Q: An isoleucine that follows two prolines in a loop marks this site on a fungal 3-hydroxyanthranilate 3,4-dioxygenase.

The target is: MLTQPINLPKWLEENSHLLKPPINNYCVYNEGFTVMIVGGPNARTDYHINQTPEWFYQHRGAMLLKIVDPTDNNTFKDIIIRQGDMFLLPPNTPHNPVRFADTVGIVLEQERPEGSIDRMRWYCQSCKEIVHEASFHCTDLGTQIKAAVEAFKEDEEKRTCKKCGEVAAWKPAEGSLKDPNLEEA

The starting 67-residue minibinder is: QTFDELVAELSPDMQRQVREAAQMPIDEMIGELVKLFNQTRDQQDATLLHELVAILDEDDDFVFNFF

How do they meet?

A: The binder's third and fourth helices gather around that residue, target Ile23, while its tail runs past target Arg44 and Lys146. All structures and binding effects here are predicted by computation, and none is measured.

Q: The first candidate is F66Y. Binder Phe66 rests against target Met36 and Leu141, and its backbone hydrogen-bonds to target Asn25. Does a hydroxyl matter?

A: It scores level with the start, which remains the running best. Tyr66 only grazes target Leu141, suggesting that the original packing contributes little.

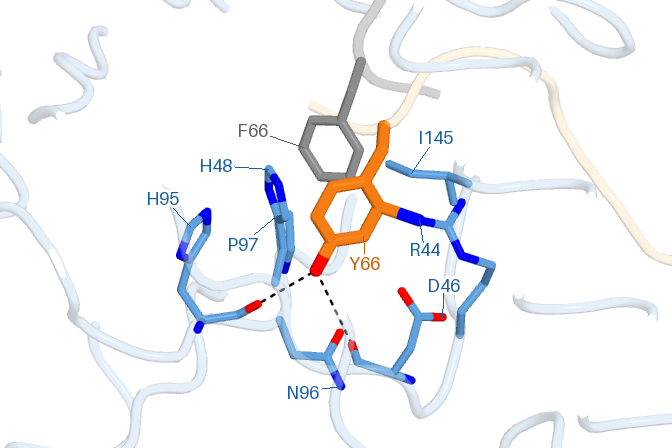
F66Y near target Arg44, His48 and Pro97, with the old binder overlaid on the new pose, the old side chain gray, the new orange and target residues blue. Each close-up shows one of several predicted models, with close polar atoms joined by dashes; the discussion ignores those that don't recur across predictions.

Q: What about F66L, replacing the same ring with an aliphatic side chain?

A: It is predicted to be harmless, but is not kept. Leu66 has no stable target contact, so the ring again looks dispensable.

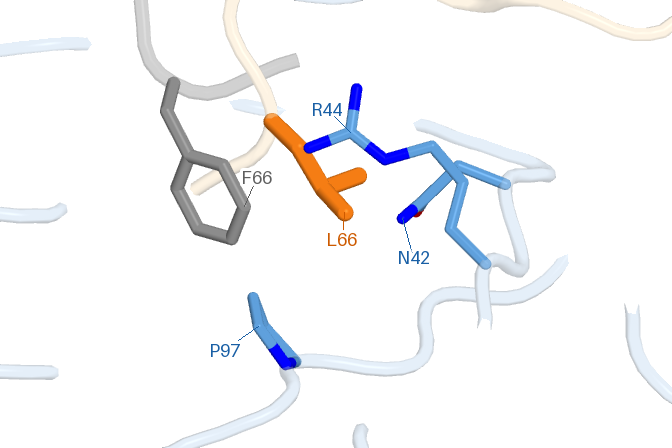
F66L near target Asn42, Arg44 and Pro97, with the old binder overlaid.

Q: Binder Asn65 hydrogen-bonds to target Asn42. What does N65D do?

A: Predicted affinity rises, making this the running best. Asp65 keeps that bond and adds a salt bridge to target Arg99 and a backbone hydrogen bond to target Arg44. A negative charge probably suits these neighboring arginines.

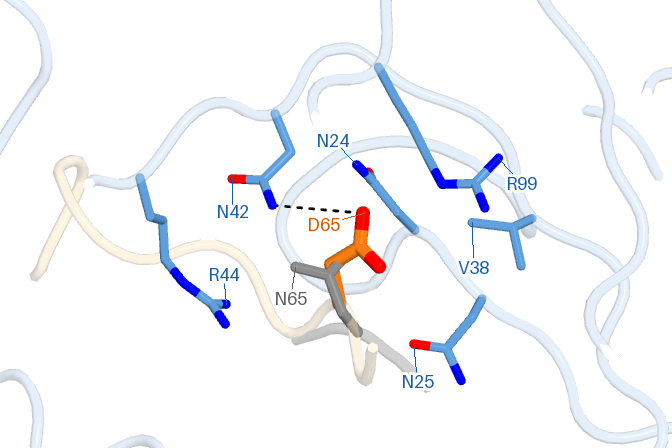
N65D among target Asn24, Asn42, Arg44 and Arg99.

Q: Binder Phe64 pairs its backbone with target Pro22 and Asn24 and touches target Ile23, Gly142 and Lys146. How does F64M fare?

A: It scores below the running best. Met64 loses target Ile23 and the backbone bond to target Asn24. A rigid ring may seat the tail better than a flexible chain.

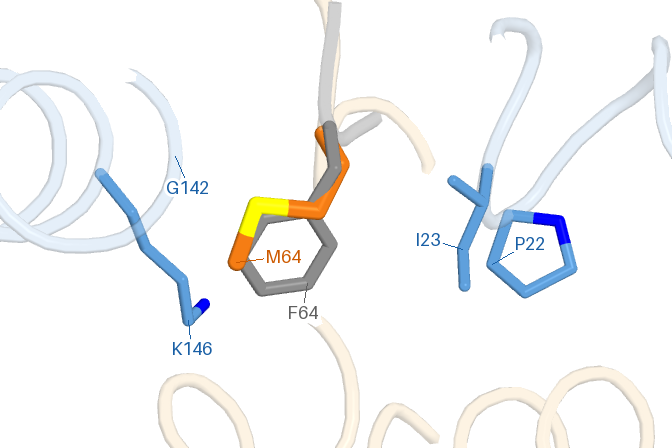
F64M beside target Pro22, Ile23, Gly142 and Lys146.

Q: D65N+F66H removes the acid paired with target Arg99 and the ring now against target Asn25, Leu141, Gly142 and Ile145. What follows?

A: The pair is predicted to weaken binding. Binder Asn65 turns to target Asn25 and Gly142, and binder His66 moves to target Arg44, His48 and Pro97. The lost salt bridge is a plausible cause, though the two effects are not separated.

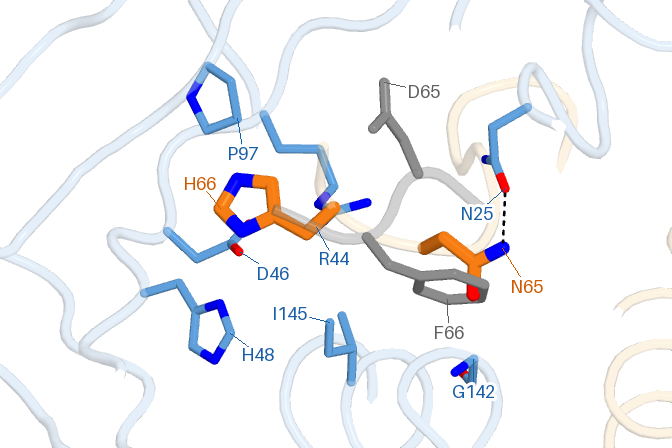
D65N+F66H with target Asn25, Arg44, His48 and Pro97.

Q: In the fourth helix, binder Val53 touches target Pro22 and Ile23. What about V53F?

A: It is inferior by the score. Phe53 touches the same residues, but binder Val34 and His50 lose target Ile23, so the larger ring may displace its neighbors.

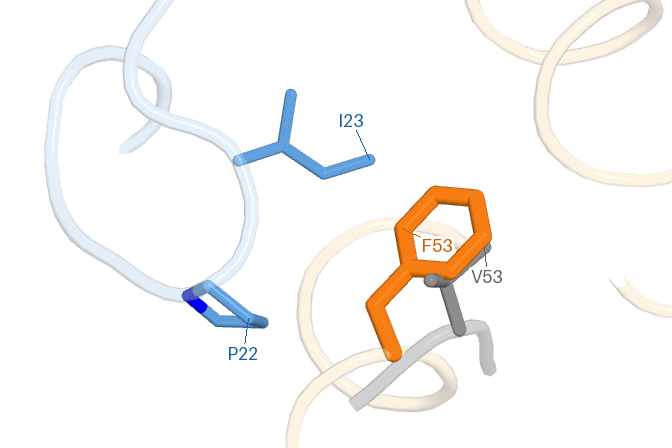
V53F against target Pro22 and Ile23.

Q: The binder's terminal Phe67 lies against target Met36, Glu109 and Leu141. Does F67N change anything?

A: Predicted affinity holds steady, and the mutation is left behind. Asn67 touches target Val107 and hydrogen-bonds to target Glu109, perhaps an even trade.

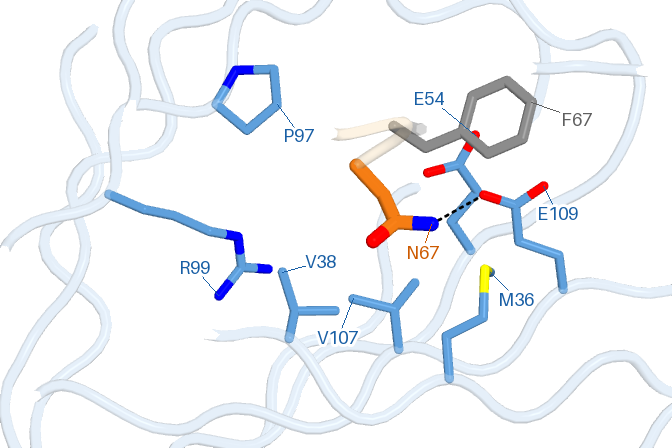
F67N near target Met36, Val107 and Glu109.

Q: In the third helix, binder Asn38 hydrogen-bonds to the backbone of target Cys27. And N38F?

A: It scores about the same, so Asn38 stays. Phe38 contacts target Cys27 and Met36, and this nonpolar packing may offset the lost bond.

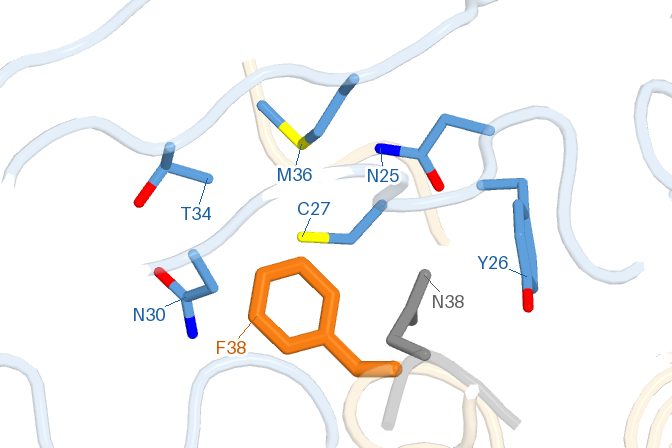
N38F beside target Tyr26, Cys27 and Met36.

Q: How does F67V do, replacing the terminal ring beside target Met36, Glu109 and Leu141?

A: It is predicted to be harmless, and the running best stands. Val67 touches target Val107. With both asparagine and valine tolerated, this position seems undemanding.

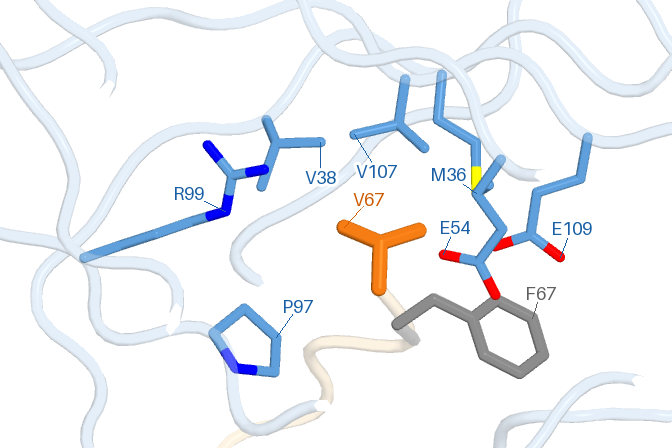
F67V near target Met36, Val107 and Glu109.

Q: In the tail, binder Asp61 forms a salt bridge with target Lys153. What happens with D61K?

A: Predicted affinity falls. Lys61 finds no lasting partner, and binder Asp57 and Asp59 lose their bridges to target Lys146. The target's lysines probably repel the new positive charge.

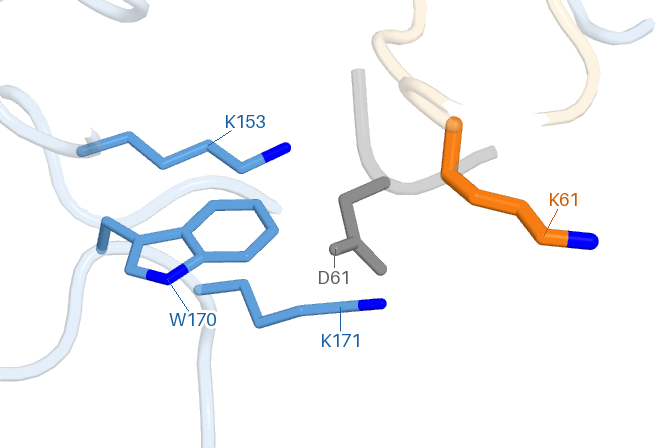
D61K near target Lys153, Trp170 and Lys171.

Q: On the helices, binder Phe37 contacts target Leu18, Ile23 and Tyr26, and binder Ala46 touches that same leucine. What about F37K+A46M?

A: This candidate scores far below the running best. The binder shifts, with Lys37 out of steady contact and Met46 just brushing target Tyr26 and Cys27. Swapping a ring for a charge on a hydrophobic patch is a likely cause, but neither mutation is tested alone.

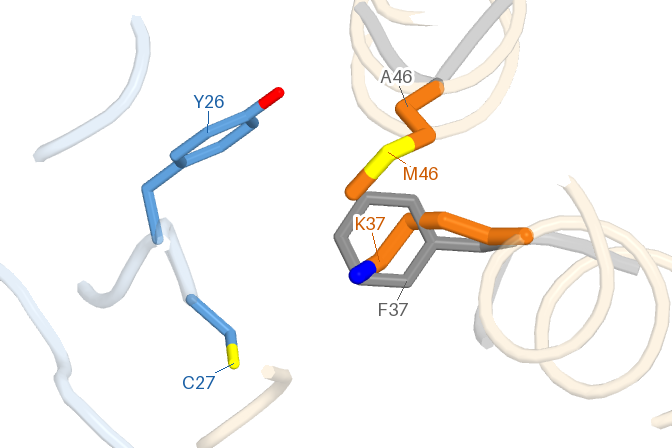
F37K+A46M near target Tyr26 and Cys27, with the old binder overlaid.

Q: Binder Asp59, in the tail, bridges to target Lys146 and Lys153 but sits near target Glu150. What does D59S do?

A: The score barely moves, and Asp59 stays. Ser59 only skims target Glu150, so lost attraction and relieved repulsion may cancel.

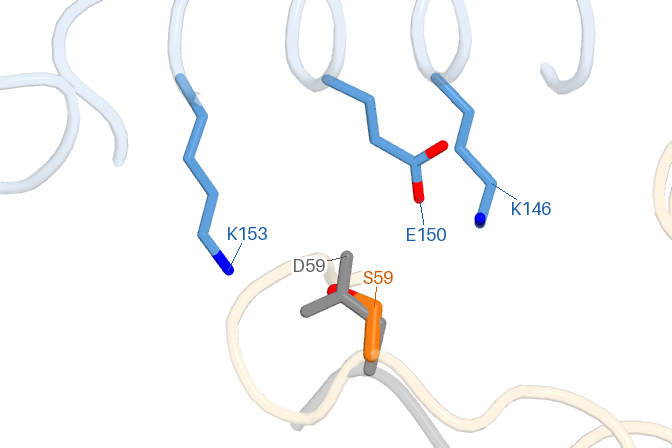
D59S with target Lys146, Glu150 and Lys153.

Q: F66D puts an acid in place of the ring against target Asn25, Leu141, Gly142 and Ile145. How does it compare?

A: It is superior by the score and becomes the running best. Asp66 lies against target Val38 and Val107 and bridges to target Arg99, while binder Asp65 bridges to target Arg44. Since tyrosine and leucine make no difference in the starting design, the gain probably comes from giving each arginine an acid.

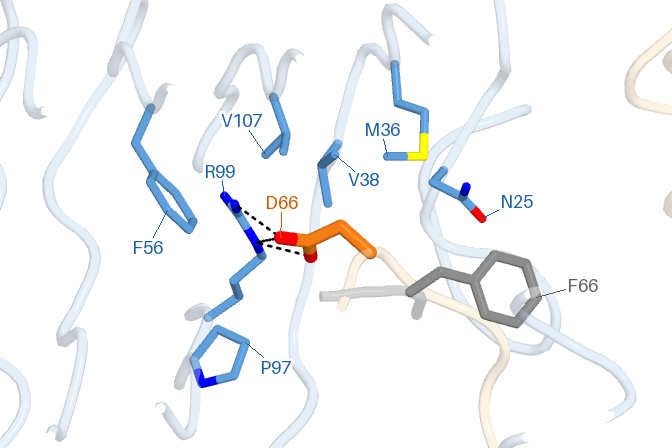
F66D among target Val38, Arg99 and Val107.

Q: Binder Val34 touches target Ile23, and binder Ala46 touches target Leu18. What if V34I+A46L enlarges both?

A: Together they are predicted to be harmful. Leu46 reaches target Tyr26 as well as Leu18, but Ile34 hardly meets target Ile23. Extra bulk may disturb the fit of the helices, and either mutation could be responsible.

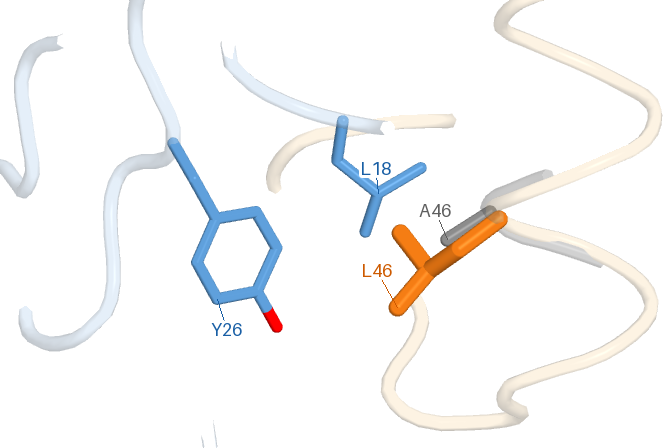
A46L beside target Leu18 and Tyr26.

Q: What about F64Y, adding a hydroxyl to the ring against target Ile23, Gly142 and Lys146?

A: Predicted affinity is essentially unchanged, so Phe64 stays. Tyr64 retains the packing and backbone pairing and hydrogen-bonds to target Lys146. Set beside the methionine result, this suggests that the ring is what matters.

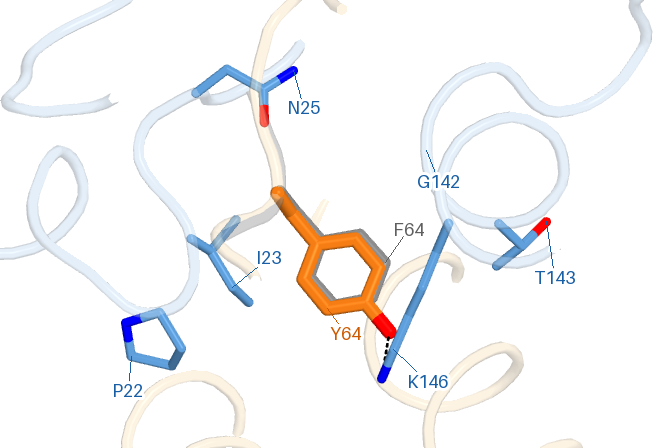
F64Y with target Pro22, Ile23, Gly142 and Lys146.

Q: In the fourth helix, binder Gln43 hydrogen-bonds to target Asn15 and the backbone of target Glu14. Does Q43N matter?

A: It scores alongside the running best and is not adopted. The shorter amide makes the same bonds, which probably explains the tie.

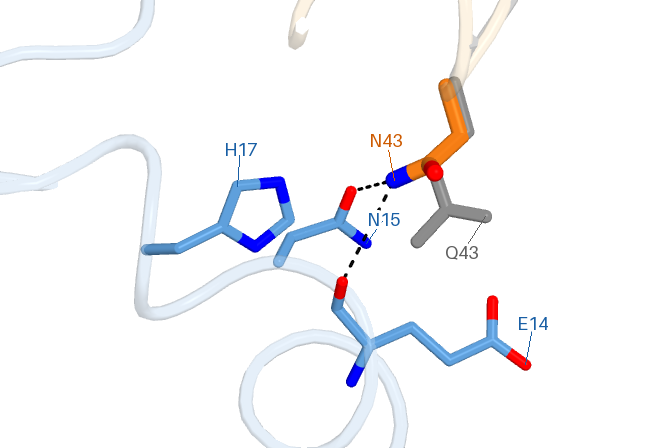
Q43N beside target Glu14, Asn15 and His17.

Q: Binder Asp57 now only grazes target Lys146, while binder Asp60 bridges to that lysine close to target Glu150. What does D57N+D60S do?

A: It is predicted to strengthen binding and becomes the running best. Asn57 lightly touches target Pro22 and Lys146, and Ser60 brushes target Glu150. No new bond explains the gain. Less repulsion from that glutamate may, but neither mutation can be credited alone.

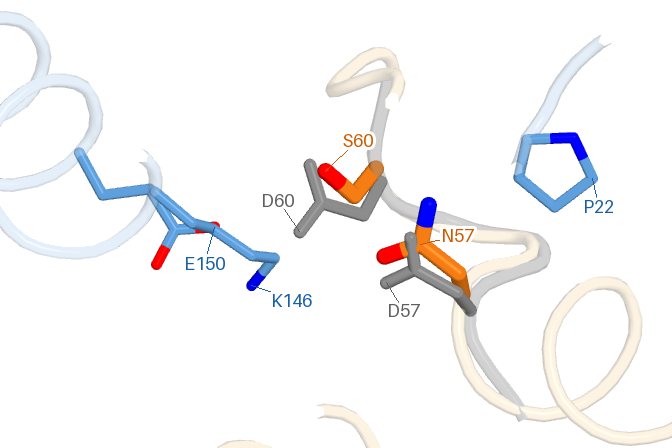
D57N+D60S near target Pro22, Lys146 and Glu150.

Q: Binder Phe64 still touches target Ile23, Gly142 and Lys146. How does F64Y fare in this background?

A: Again it is predicted to be harmless and is not kept. Tyr64 holds the backbone pairing but leaves target Lys146, which hydrogen-bonds to binder Asn57. Either ring appears to serve.

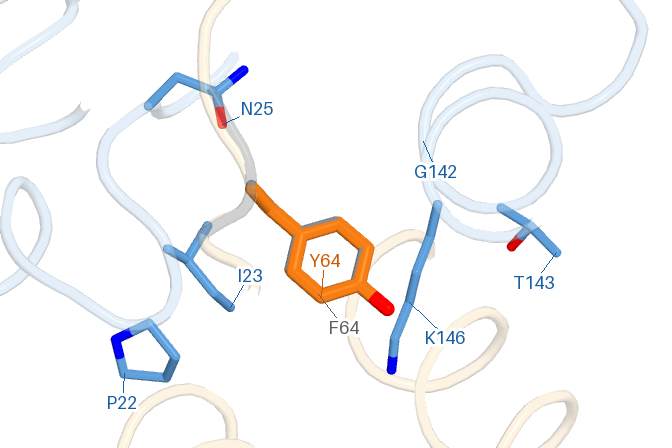
F64Y beside target Pro22, Ile23, Gly142 and Lys146.

Q: Which design is best overall?

A: The one carrying D57N+D60S+N65D+F66D, which scores far above the start and has a confidently predicted interface.

Its sequence is: QTFDELVAELSPDMQRQVREAAQMPIDEMIGELVKLFNQTRDQQDATLLHELVAILNEDSDFVFDDF

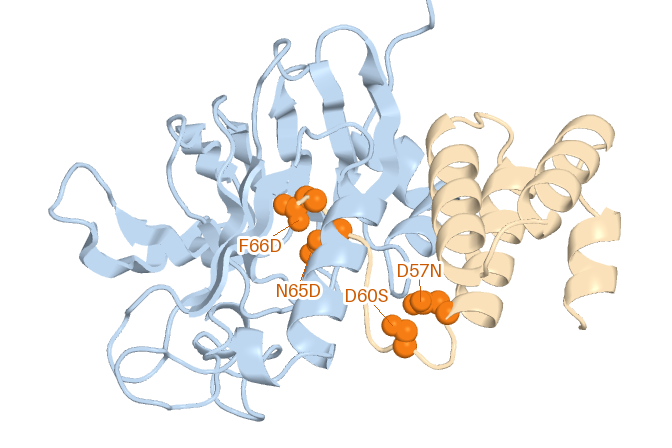
The whole final complex, with the target pale blue, the binder pale orange and side chains that differ from the start as orange spheres.

Q: What does this target want from a binder?

A: The predictions favor acids at binder positions 65 and 66, facing target Arg44 and Arg99, and another at 61, facing target Lys153. They also favor neutral polar residues at 57 and 60, taken together, near target Lys146 and Glu150.

Around target Leu18, Ile23 and Tyr26, they favor a close hydrophobic fit: an aromatic ring at binder position 64, phenylalanine retained at 37, and compact side chains at 34, 46 and 53, though the evidence for 34, 37 and 46 comes from paired mutations. Binder positions 38, 43, 59 and 67 tolerate the substitutions tried. The changes to avoid are a positive charge at 61, loss of the ring at 64, added bulk on the helix faces around target Leu18 and Ile23, and above all lysine at 37 combined with methionine at 46.